The starting design is a 68-residue minibinder, two helices joined by a loop, set against the bacterial nucleoid-associated protein CMP23_08550.

Target: MSTDKPELGDLLGQVMDQARTVQGRMSEMQARISEKTVEGSAGGGIVTATANGSGRIKAIRIDPVAVDRRDVEMLEDLVVAAVNDSLRRAQEMVESELGSITGGLDLSSLAGMFGDKS

Starting binder: SPSREEIIRRIMEIFRRNDEEAERLTREIHGDGRLSPREMLEMISRFQEKQRQSIDKAEELMEELRSQ

A model of the two together, with the target as the first chain:
């Protein structure tokens, strides 16, 4: 039965379609990361900071209990801590979103057609 | 003019190299946490551009194969 194997053009087309699908999914994921936000905090939530996946700070919230004009250094320290916590969480979010990106394609059908050269 | 077999091997090599680069990206992003979120997104963007170029090159080789 000489007509039973897939034509080479069909197999290559499937690999190309798979590659385009992966590329599209990566683009969608990158867009999602850029739009997502995370929240960091300090002082048990007295100061919070919101960052997006690109590391831009979008908001800072300060509980008025932390505002004392005679101790501005404490407030500055809490803001720095909250911002750094938010950026660390943004890094973790990016890592999580990309945790399974390998770009791996199934080339085994093509490899079988050319056999093994040793 | 390269043979059909050589054209196909070039296509496979393009995608194998892209796969190796994807693995490298994954390792660097999950490394010791030295990269900022901005640096990570820049690395991802650079990889995506290389992947797009790889797909374009593979498409050119596919067209050459069809012309034989």
């Amino acid at each position: 039965m000489s007509t039973d194997k897939p034509e080479l053009g069909d197999l290559l087309g499937q690999v190309m379609d798979q590659a385009r699908t992966v590329q599209g999914r990566m683009s969608e994921m990158q867009a999602r990361i850029s739009e997502k936000t995370v929240e960091g905090s300090a002082g048990g939530g007295i100061v919070t900071a919101t960052a997006n996946g690109s590391g831009r700070i979008k908001a800072i919230r300060i509980d008025p209990v932390a505002v004392d004009r005679r101790d501005v250094e404490m407030l500055e320290d809490l803001v720095v801590a909250a911002v750094n916590d938010s950026l660390r969480r943004a890094q973790e979010m990016v890592e999580s979103e990309l945790g399974s990106i390998t770009g791996g394609l199934d080339l085994s059908s093509l490899a079988g057609m050319f056999g093994d050269k040793s | 003019s390269p043979s059909r077999e050589e054209i196909i091997r070039r296509i496979m090599e393009i995608f194998r190299r892209n796969d190796e680069e994807a693995e490298r990206l994954t390792r660097e992003i999950h490394g010791d946490g030295r990269l900022s979120p901005r640096e990570m997104l820049e690395m991802i963007s650079r990889f995506q551009e290389k992947q797009r170029q790889s797909i374009d090159k593979a498409e050119e080789l596919m067209e050459e194969l069809r012309s034989q």

The binder's first helix lies along a hydrophobic stretch that includes target L107, L110 and F114. Its loop passes target Q91, and its second helix follows the target helix bearing M16, R20 and M26. All structures and outcomes here are predictions, with no measurements behind them. Each round edits the reference, the best design so far.

## Round 1: position 40

What does M40R do in the second helix? It ranks lower. Methionine rests against target Q91, V94 and E95, whereas the arginine design cannot be placed reliably. A charge may suit this partly hydrophobic site poorly, despite the nearby glutamate.

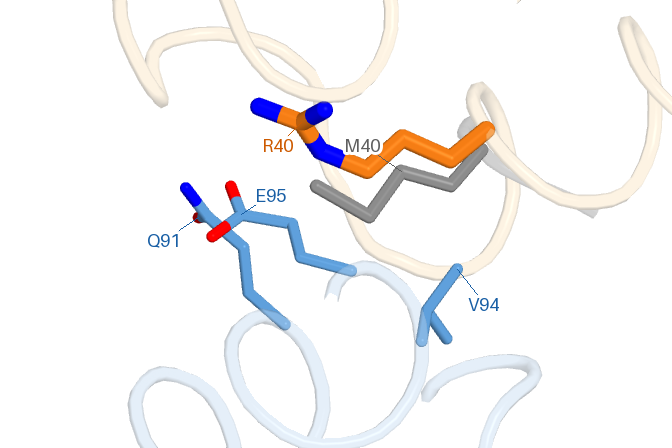
M40R near target Q91, V94 and E95, with the old side chain gray, the new orange and target residues blue. Dashes in these pictures mark polar contacts in a single prediction; the description keeps to bonds found in a majority of the models.

## Round 2: position 48

How does Q48N fare, midway along that helix? It ranks far higher and becomes the reference. The shorter amide keeps its contact and backbone hydrogen bond with target M26, but trades a bond to S27 for one to Q30, plausibly a better match for its reach.

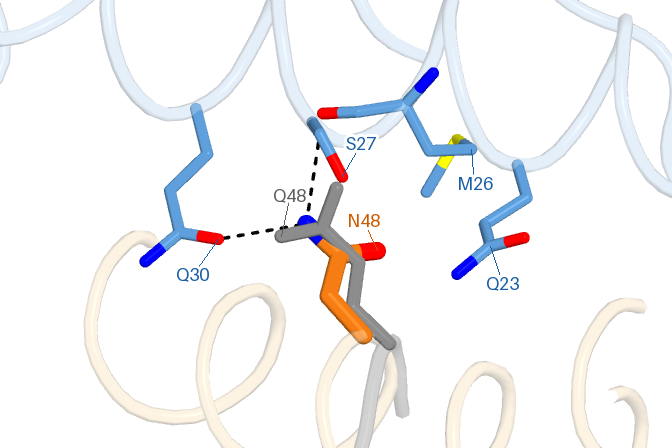
Q48N with target M26, S27 and Q30.

## Round 3: position 37

What comes of P37Y, where the second helix begins? It underperforms badly in silico. Proline nestles against target S54, G55, A90 and Q91. Tyrosine hydrogen-bonds to the backbone of target N52 and G53, but binder N48 loses its bond to M26, suggesting that the bulky ring disturbs the helix's seating.

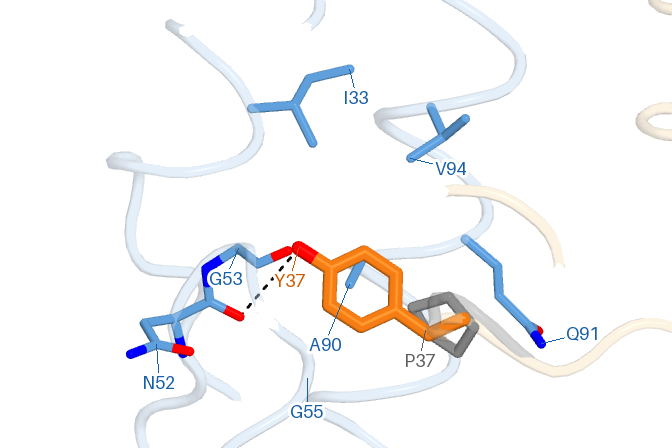
P37Y with target N52, G53, G55 and A90.

## Round 4: position 52

And R52L, in the second helix? It is far inferior by the score. Both side chains touch target Q23, so the contacts leave the drop unexplained.

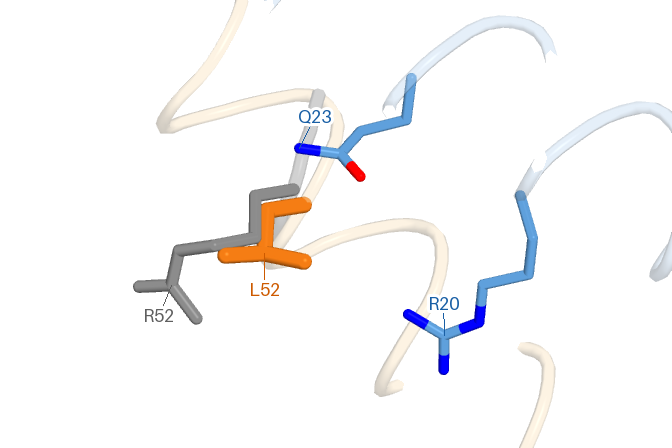
R52L beside target R20 and Q23.

## Round 5: positions 15 and 29

How does the first helix take F15Y+I29T? The pair is expected to reduce affinity sharply. Tyrosine keeps target V15, M16 and A19 but loses L105 and L107, while threonine keeps L98 and loses E95. Both add hydroxyls among greasy neighbours, and either could be responsible.

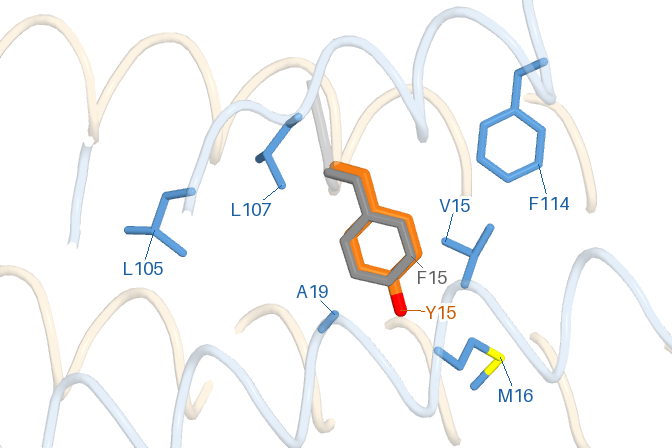
F15Y with target V15, M16, A19, L105 and L107.

## Round 6: positions 37 and 58

What about P37A+A58M, at opposite ends of the second helix? The design ranks much lower. Methionine makes fuller contact with target M16, but alanine retains only A90 of proline's four partners. Losing that fit may be the cost, though the edits are not separated.

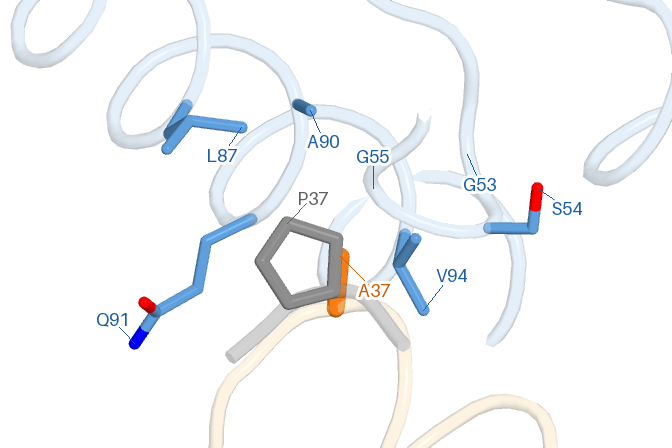
P37A with target S54, G55, A90 and Q91.

## Round 7: position 56

Where does D56G, in the second helix, leave the design? It underperforms in silico. Aspartate's salt bridge to target R20 disappears, and glycine makes no lasting contact. Glycine may also loosen the helix.

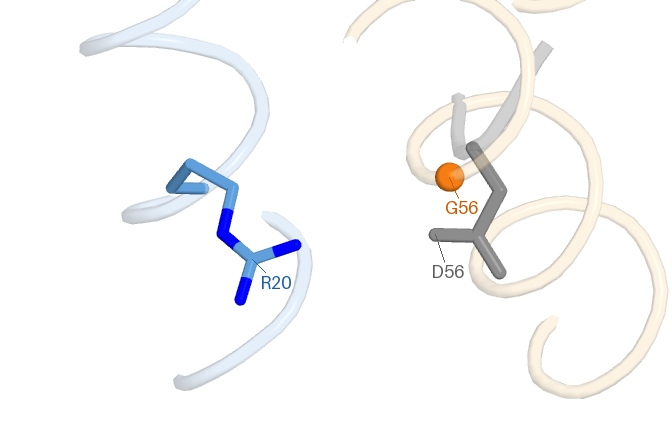
D56G beside target R20.

## Round 8: position 38

What happens with R38W, early in the second helix? It ranks lower. Arginine only grazes target S54, while tryptophan spreads across G53, S54, G55, A90, Q91 and V94. However, the binder shifts: its I8 and M12 lose target F114, and M12 also loses L110, perhaps outweighing the gains.

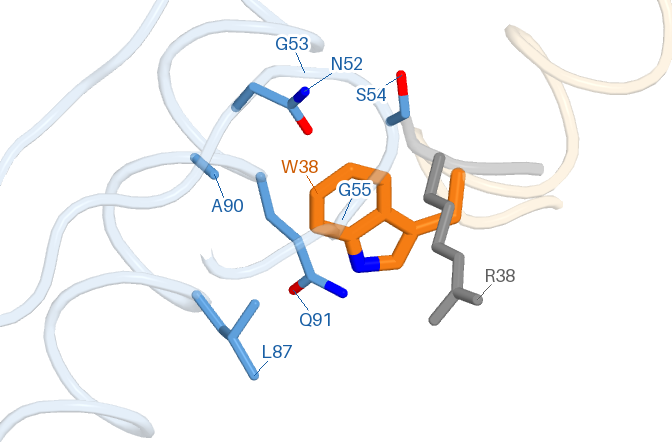
R38W near target G53, S54, G55 and A90, with the old binder overlaid on the new pose.

## Round 9: position 8

How does I8W compare, early in the first helix? It is inferior by the score. Tryptophan keeps isoleucine's partners, target L8 and F114, and adds L12, so the contacts offer no clear reason.

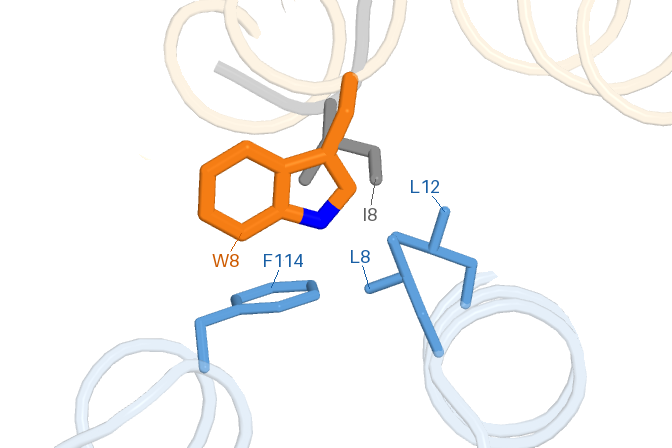
I8W with target L8, L12 and F114.

## Round 10: position 38

What does the charge reversal R38E do? It is expected to reduce affinity greatly. Glutamate, like arginine, merely brushes target S54. Any electrostatic explanation remains a guess.

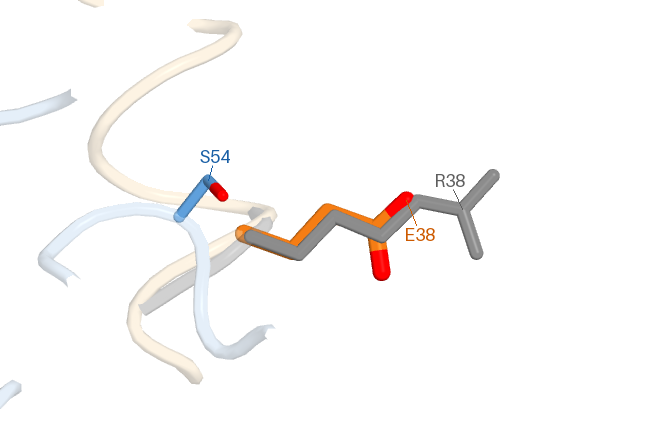
R38E beside target S54.

## Round 11: position 51

What follows from Q51P, within the second helix? It ranks far lower. Glutamine lies against target Q23, while the proline design finds no dependable placement. Proline lacks the backbone NH needed mid-helix and probably distorts the fold.

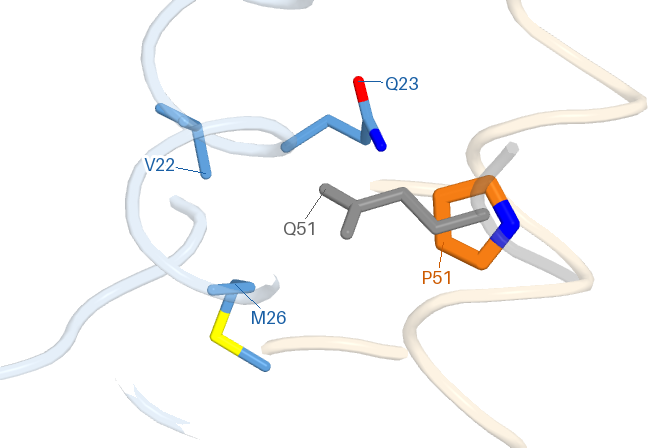
Q51P near target V22, Q23 and M26.

## Round 12: position 48

How does N48V perform? It underperforms by a wide margin in silico. Valine touches target M26 and S27, but its side chain cannot make asparagine's hydrogen bonds to Q30 and the M26 backbone. Those bonds appear to matter.

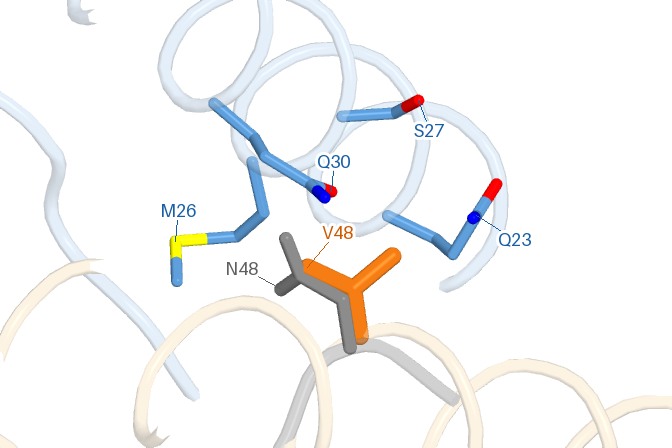
N48V with target M26, S27 and Q30.

## Round 13: positions 35 and 59

What of L35I+E59K, in the loop and second helix? The pair is much inferior by the score. In the reference, L35 skims target Q91, while E59 touches target M16 and forms a salt bridge with R20. The variant's position is uncertain. Lysine could repel R20, but isoleucine may share the blame.

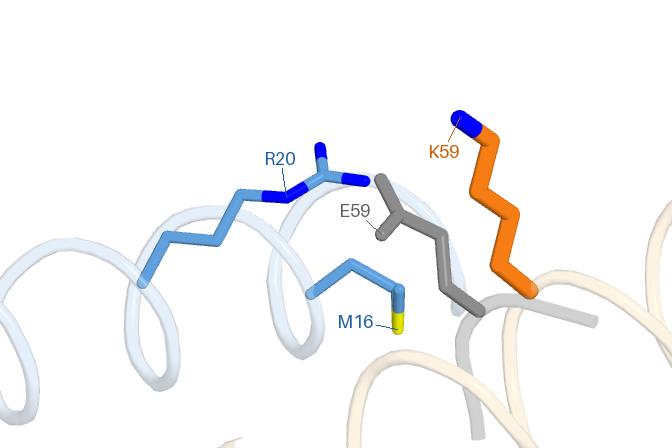
E59K near target M16 and R20.

## Round 14: positions 34 and 48

How does R34K+N48Q turn out? It ranks far lower. At loop position 34, either residue only grazes target Q91. Glutamine bonds to target S27 in place of Q30 and the M26 backbone. Given round 2, it is the likelier cause.

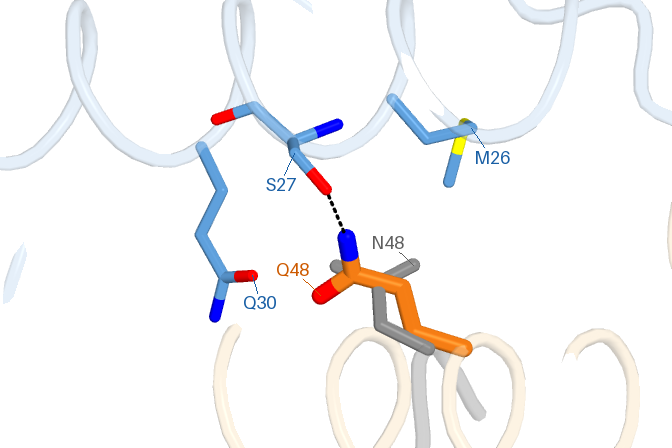
N48Q with target M26, S27 and Q30.

## Round 15: position 51

What does Q51S bring? It outperforms the reference in silico and replaces it. Serine makes less contact with target Q23, but binder D19 gains a hydrogen bond to the backbone of target L105, and binder I55 reaches target M16. A smaller side chain may let the surfaces settle together.

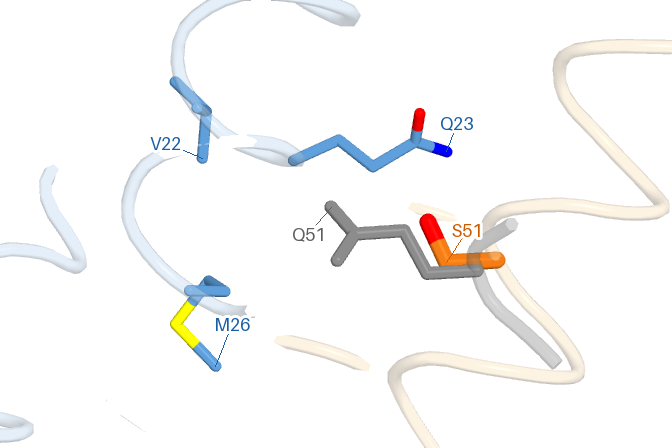
Q51S near target V22, Q23 and M26.

## Round 16: positions 15 and 22

What is the effect of F15L+A22L, in the first helix? The pair is expected to enhance affinity and is carried forward. L15 keeps target V15, M16 and L107 while giving up L105. L22 reaches target M26, where alanine had no stable contact, and binder I8 and I11 gain target L12. The hydrophobic fit may be better, but neither edit can be credited alone.

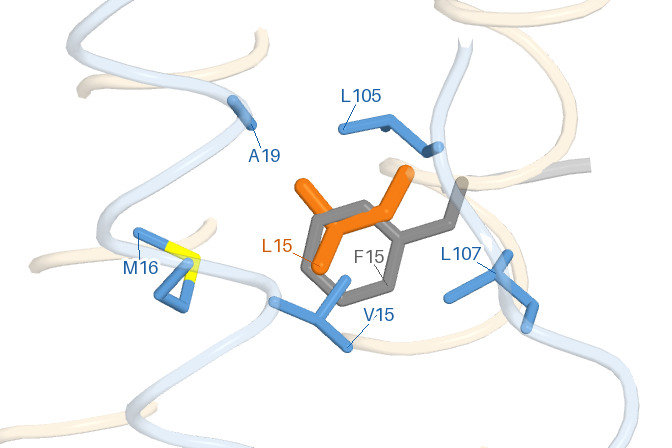
F15L with target V15, M16, L105 and L107.

## The resulting design

The best design combines Q48N, Q51S and F15L+A22L. It ranks far higher than the start, with a confidently modelled interface.

Final binder: SPSREEIIRRIMEILRRNDEELERLTREIHGDGRLSPREMLEMISRFNEKSRQSIDKAEELMEELRSQ

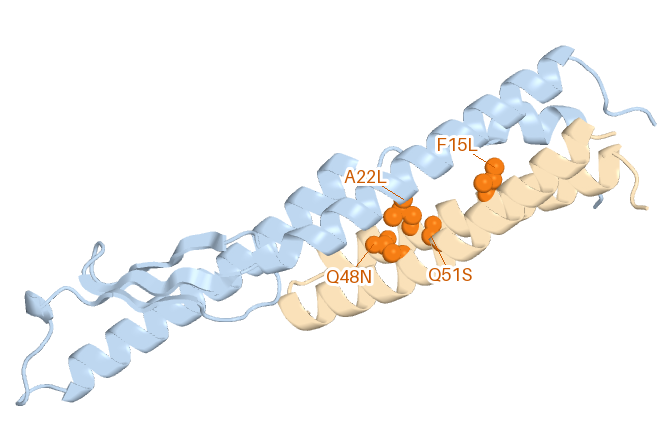
The final complex, with the target pale blue, the binder pale orange and the changed side chains as orange spheres.

## What does this target want from a binder?

The predictions favor moderately sized hydrophobic side chains along the first helix: I8, M12 and L15 against target L12, M16, L107 and F114, L22 against M26, and I29 against L98. On the second helix, they favor compact P37 beside the target's S54 and G55, and uncharged M40 against V94.

The clearest polar preference is asparagine at binder position 48, bonding to target Q30 and the M26 backbone. The predictions also favor small serine at 51, acidic residues at 56 and 59 near target R20, and, for less evident reasons, arginines at 38 and 52.

They disfavor bulky aromatics at binder positions 8, 37 and 38, and proline or glycine within the second helix. Paired edits also caution against hydroxyls at 15 and 29 and a positive charge at 59. Extra contacts alone do not ensure a better predicted design.